The target is a type II toxin-antitoxin system RelE/ParE family toxin.

Target sequence: MAHRLIWSTRATADLQRIAQYIKRDSAATAEIVLTKVTGLVRRLQRFPLSGRIVPEWEQVAYREIIVYDYRIIYKVGLDTASIITIMHARRRFPKRPPRVRFPS

Starting nanobody, numbered sequentially along the chain: QVQLQESGGGLVQAGGSLRLSCVASGRSLSGDSSVWFRQAPGKERKFVAAIVLEVILYAESVKGRFTISRDNAKNTVHLQMNSLKPEDTAVYYCHSRDFSTGDPYWGKGTQVTVSS

Modelled complex:
Amino acid sequence: MAHRLIWSTRATADLQRIAQYIKRDSAATAEIVLTKVTGLVRRLQRFPLSGRIVPEWEQVAYREIIVYDYRIIYKVGLDTASIITIMHARRRFPKRPPRVRFPS
Amino acid sequence: QVQLQESGGGLVQAGGSLRLSCVASGRSLSGDSSVWFRQAPGKERKFVAAIVLEVILYAESVKGRFTISRDNAKNTVHLQMNSLKPEDTAVYYCHSRDFSTGDPYWGKGTQVTVSS
């Protein structure tokens, strides 16, 4: 049974911003990073609980996977895995889950 | 089994245009990465252009001249190559990666030759 993968508009924008930043040095490297990130995210369809629980927040539905220097924050629903945001691992962790929008 | 087949290569005068196509069979390209690489004789394979999710990327040497696109209904990725230069001469390879397994798939390549 596979969960439905949903990207928030914020997470999509974060990925685009990361790609734009990396491609200033190398577009080939940006492609490798994007491919790895999206590939790992797609695995959440079959393995939605594979990321660790975000310990800073009360809601146990929020989980993360780490790839390179980025944290990919997602929320596990009944039949969905929703990608909330992608942030640099060295960035100060927010005290509350960010509110995000999803395209229909 | 997954197969990628490139077409549209050939001989063209500098300043001319070619449109490459990569047709996939055995799997849908929807949701996968779709990448063009090229390899000149005696050189390493180099990145040209990619679509990953909705992000489009171009190598600096082709930016503004080449356009990558994907037609999901036909399971095809295109590379429109304009203002061609002799430096663009290479075998062009289509590449896709299975999002579930991470397995890469490569086409056999199509030759592009740009004469001055």

All structures and binding outcomes here are computational estimates, and none has been measured.

Q: The binder's Leu57, in CDR2, rests on target Ala30 and Glu31. What does L57F do?

A: The mutant is inferior by the score, so the parent sequence stands. No reliable binding pose is predicted, perhaps because the ring is too bulky to lie against this helix.

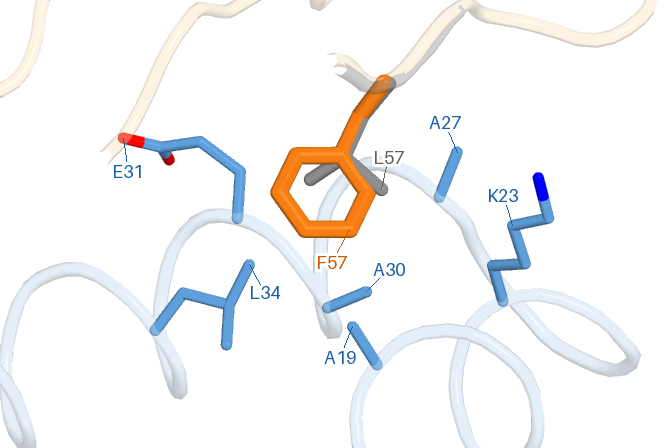
L57F by target Ala30 and Glu31, with the old side chain gray, the new one orange and target residues blue. These views use one predicted model apiece and draw its polar contacts as dashes; the description keeps to bonds found in a majority of the models.

Q: In CDR3, Arg97 lies against target Thr35. How does R97N compare?

A: It is about level by the score and is not kept. Asn97 finds no steady partner, and binder Leu53 leaves target Trp7, so neither lost contact seems essential here.

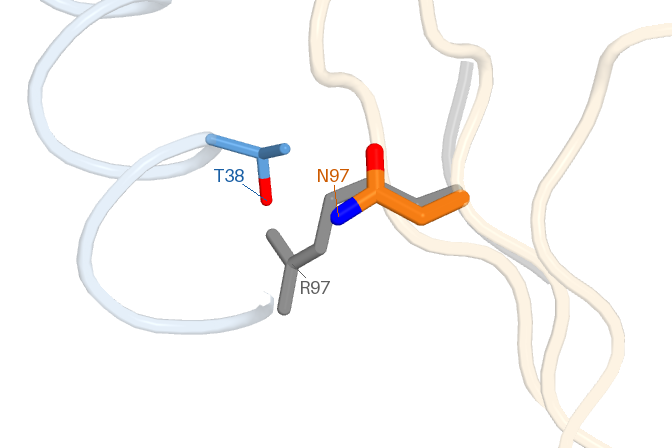
R97N near target Thr38.

Q: Binder Ser33 grazes target Thr35, and binder Ala59 grazes target Ala27. What about S33G with A59L?

A: The pair is inferior by the score and is dropped. The mutant cannot be placed with confidence. Glycine may loosen CDR1, or leucine may crowd the target, but the two effects cannot be separated.

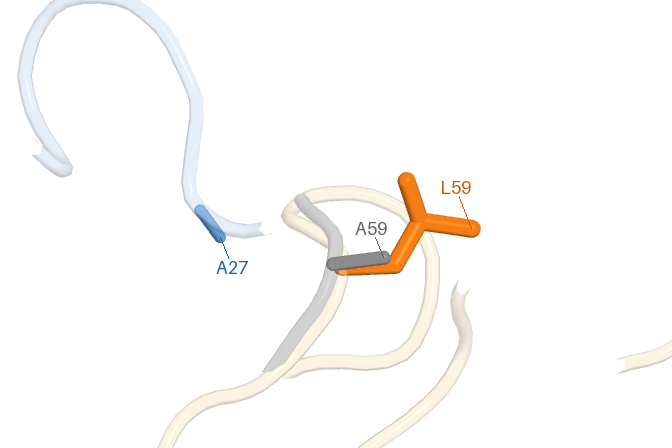
A59L beside target Ala27.

Q: Ser100 in CDR3 has no consistent contact with the target. Does S100D matter?

A: Yes, it is superior by the score and joins the parent sequence. Asp100 just reaches target Arg42 and Gln45, while binder Leu53 and Arg97 lose their packing on target Trp7 and Thr35. Attraction between the new negative charge and the arginine is a plausible cause.

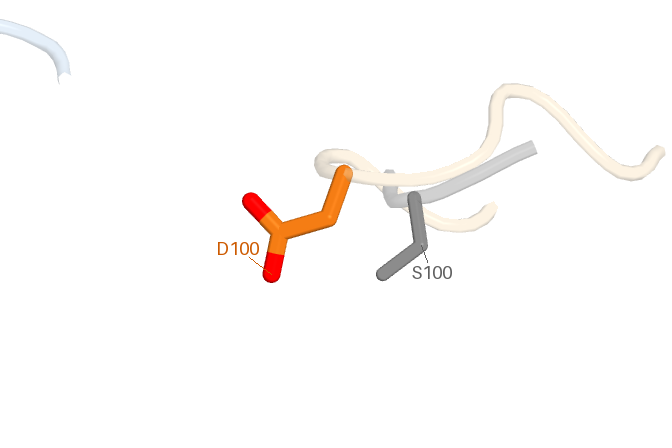
S100D, with no target residue near enough to draw.

Q: Binder Asp100 only brushes target Arg42 and Gln45. What happens when D100E lengthens it?

A: Essentially nothing changes by the score, and Asp100 stays. Glutamate makes the same faint contacts, suggesting that charge matters more than reach.

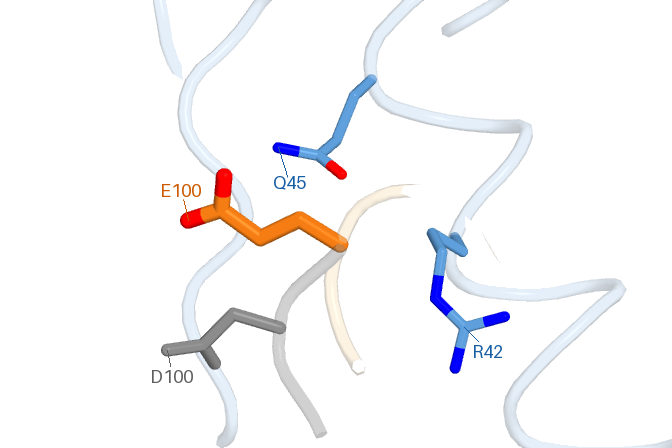
D100E with target Arg42 and Gln45.

Q: Val52 in CDR2 sits against target Leu34. How does V52K fare?

A: Far inferior by the score, it is discarded. No dependable pose emerges, probably because a long, charged side chain is costly to bury against leucine.

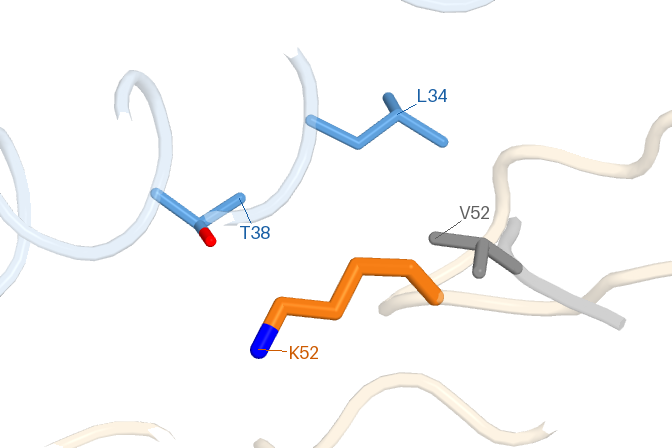
V52K facing target Leu34 and Thr38.

Q: Gly102 in CDR3 makes glancing contact with target Arg42. What comes of G102Q?

A: This swap is superior by the score and is carried forward. Gln102 lightly touches target Lys36 and Gly39, while binder Ser33, Val52 and Leu53 gain packing on target Thr35, Thr38 and Trp7, respectively. The benefit may come from a closer fit across the interface.

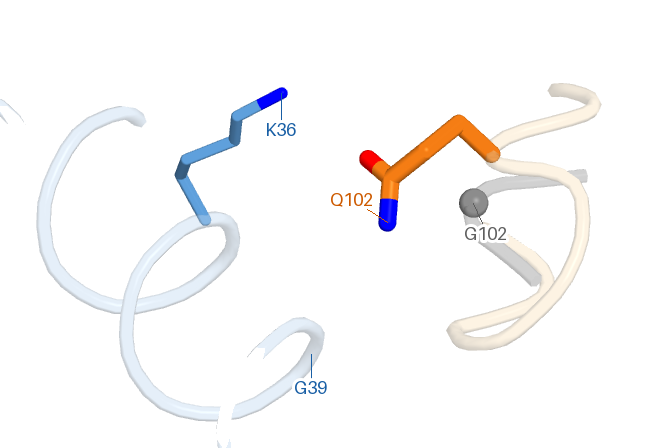
G102Q near target Lys36 and Gly39.

Q: Binder Leu57 now lies against target Lys23, Ala30 and Glu31. What is the effect of L57R?

A: By the score it is far inferior, and leucine remains. The prediction yields no trustworthy pose. Arginine could in principle pair with the glutamate, but it also brings bulk and positive charge near the lysine, which may outweigh that attraction.

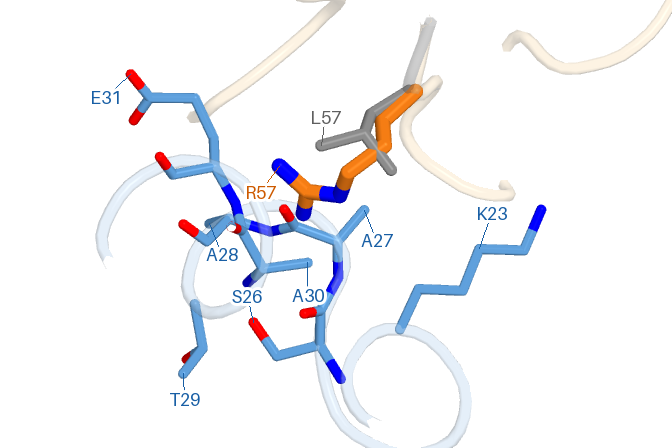
L57R among target Lys23, Ala27, Ala30 and Glu31.

Q: Val55 in CDR2 nestles against target Leu15, Gln16 and Leu34. Where does V55L land?

A: It lands far inferior by the score and is set aside. Leu55 touches the same residues, while binder Leu53 loses target Leu15 and binder Phe99 gains target Thr38. These shifts hardly explain so large a drop, though leucine's shape may fit poorly.

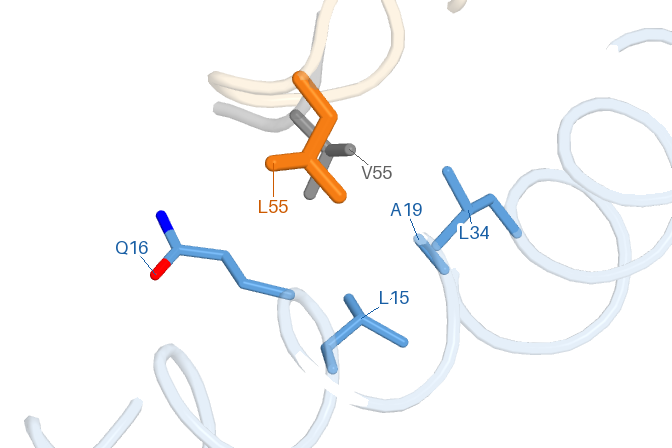
V55L against target Leu15, Gln16, Ala19 and Leu34.

Q: With binder Leu57 still on target Lys23, Ala30 and Glu31, what does L57F do in the current parent sequence?

A: Here it is far inferior by the score and is again rejected. Once more the pose is uncertain, which fits the idea that this spot has little room for a ring.

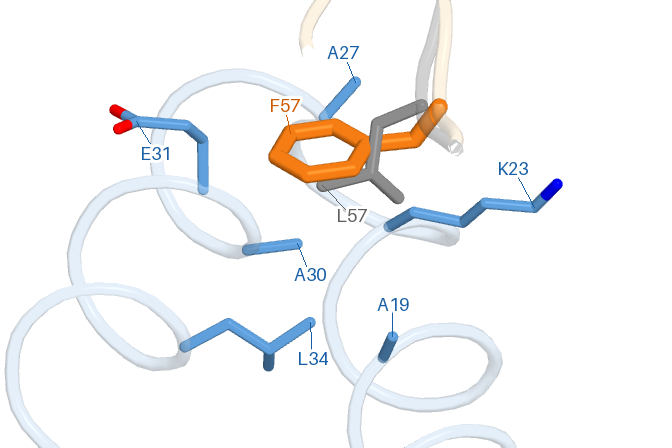
L57F alongside target Lys23, Ala30 and Glu31.

Q: Binder Leu53 contacts target Trp7, Leu15 and Thr38, and binder Phe99 contacts target Gly39 and Arg42. What follows from L53I with F99N?

A: The mutant proves inferior by the score, and neither swap is kept. Ile53 loses the tryptophan, and Asn99 retains only the arginine. Reduced nonpolar packing is a likely reason, but either swap could be responsible.

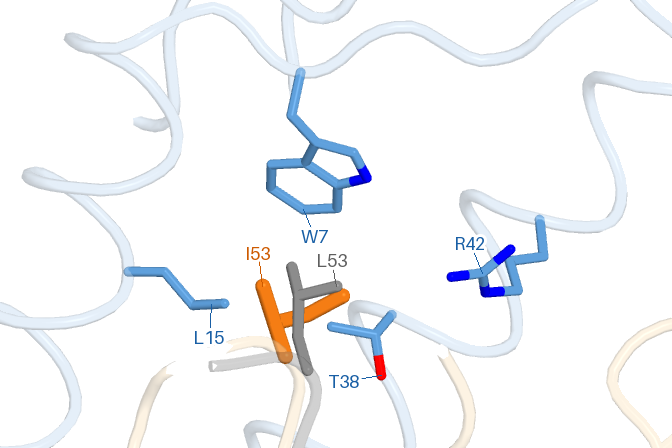
L53I with target Trp7, Leu15, Thr38 and Arg42.

Q: Gly31 in CDR1 skims target Arg42, and binder Val55 still meets target Leu15, Gln16 and Leu34. How do G31D and V55I do together?

A: They are superior by the score, and both enter the parent sequence. Asp31 forms a salt bridge with target Arg42, and Ile55 keeps valine's partners. Binder Ser33 gains a hydrogen bond to target Glu31, and binder Arg97 and Phe99 settle on target Thr35, although binder Phe47, Val52 and Leu53 each lose a contact. The salt bridge may help, and isoleucine, unlike leucine, shares valine's branching next to the backbone. Neither swap can take the credit alone.

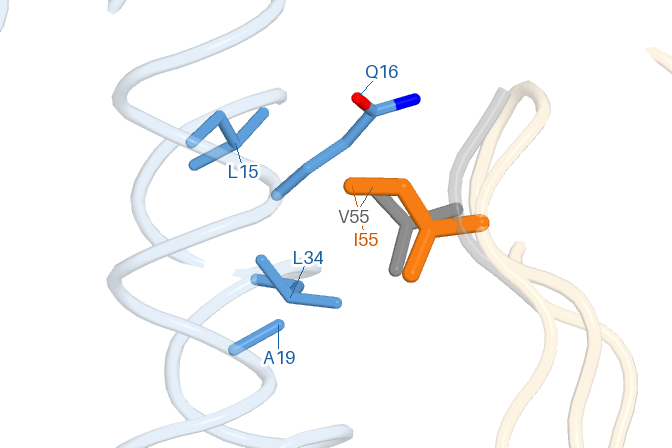
V55I against target Leu15, Gln16, Ala19 and Leu34.

Q: Binder Tyr58 lightly touches target Lys23 and Ala27, while binder Phe99 covers target Thr35, Thr38 and Arg42. What about Y58A with F99V?

A: The result is far inferior by the score, leaving the parent sequence unchanged. Ala58 grazes only target Ala27, Val99 trades target Thr35 for Gly39, and binder Arg27 comes near the like-charged target Arg42. Losing either aromatic ring could contribute, as could that repulsion.

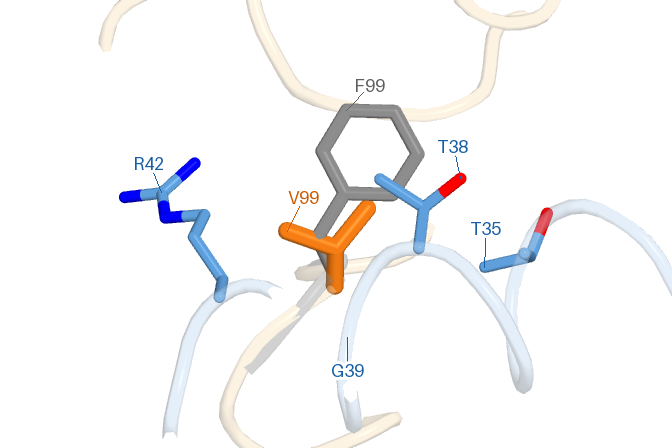
F99V over target Thr35, Thr38, Gly39 and Arg42.

Q: In CDR1, Leu29 has no steady target partner, and Val35 presses on target Glu31. What do L29V and V35T bring?

A: The mutant is superior by the score and becomes the parent sequence. Val29 still has no partner, binder Thr35 only brushes target Glu31, and binder Leu57 leaves that glutamate, which now forms a salt bridge with binder Arg97. Target Lys23 gains a backbone hydrogen bond with binder Tyr58 and a salt bridge with binder Glu60. A more polar setting may suit the glutamate, though the swaps are not tested separately.

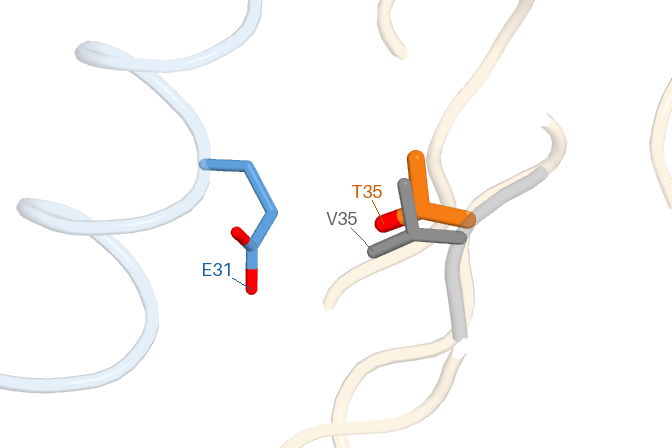
V35T next to target Glu31.

Q: In CDR2, Leu53 leans on target Thr38, and Ile56 just reaches target Gln20. How does L53K with I56L turn out?

A: It is inferior by the score and is not adopted. Lys53 lies on target Trp7, and Leu56 grazes target Lys23. Despite some new contacts, including a hydrogen bond from binder Thr35 to target Glu31, the polar links just gained by binder Tyr58, Glu60 and Arg97 vanish, which probably accounts for the decline.

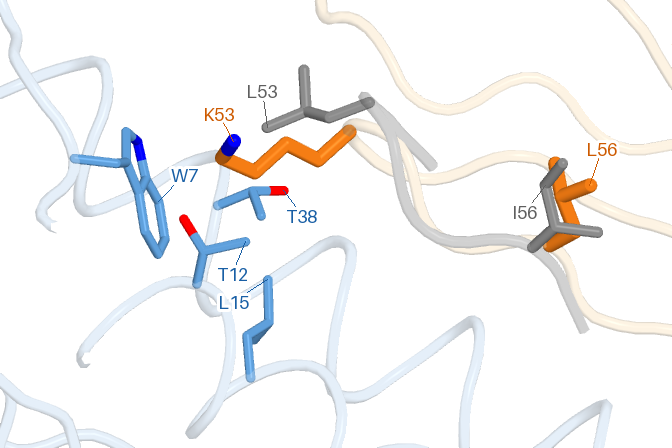
L53K and I56L, with target Trp7, Thr12, Leu15 and Thr38.

Q: Binder Phe99 spans target Thr35, Thr38 and Arg42. What does F99M do on its own?

A: Methionine is inferior by the score, so phenylalanine stays. Met99 loses target Thr38, and among other shifts, a salt bridge that binder Asp100 makes with target Arg42 in the parent sequence disappears. The rigid ring may hold CDR3 in place better than a flexible chain does.

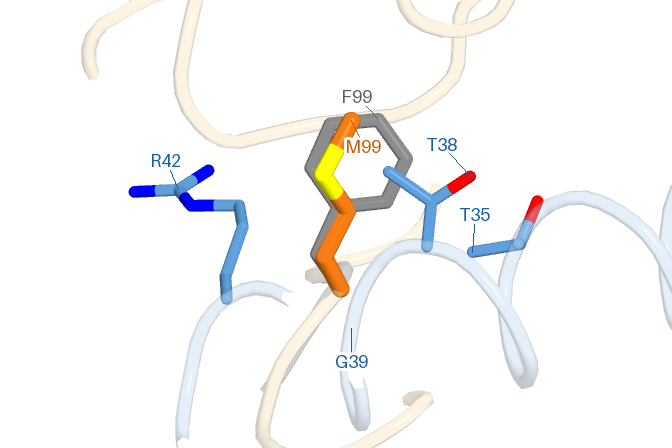
F99M over target Thr35, Thr38, Gly39 and Arg42.

The best design overall carries L29V, G31D, V35T, V55I, S100D and G102Q. It is far superior to the start by the score, and its interface is predicted with confidence.

Final sequence: QVQLQESGGGLVQAGGSLRLSCVASGRSVSDDSSTWFRQAPGKERKFVAAIVLEIILYAESVKGRFTISRDNAKNTVHLQMNSLKPEDTAVYYCHSRDFDTQDPYWGKGTQVTVSS

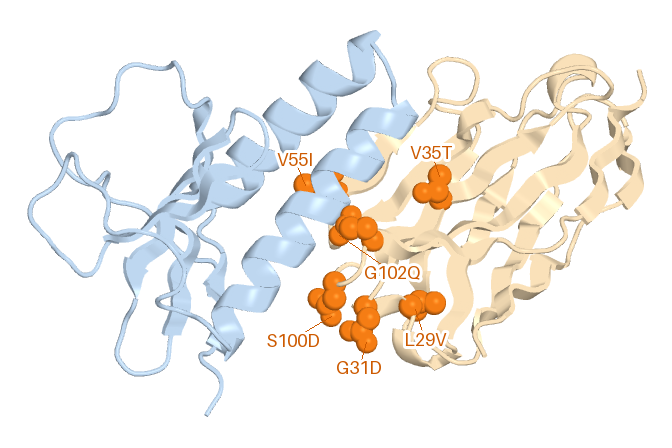
The final complex, with the target pale blue, the binder pale orange and side chains that differ from the start as orange spheres.

Against this helical surface, the predictions favor complementary charges around closely fitted packing. Acidic binder residues at 31 and 100 pair with target Arg42, binder Glu60 with target Lys23, and binder Arg97 with target Glu31. Small polar side chains at binder positions 33 and 35 sit by that glutamate, and binder Gln102 rests on target Thr35 and Lys36.

For packing, they favor binder Val52 on target Leu34, Leu53 on target Thr38, valine or isoleucine at 55, leucine at 57 and aromatic Phe99, with framework Phe47 resting on target Ala27 and Ala28. They argue against lysine at 52, leucine at 55, phenylalanine or arginine at 57, and giving up the ring at 99.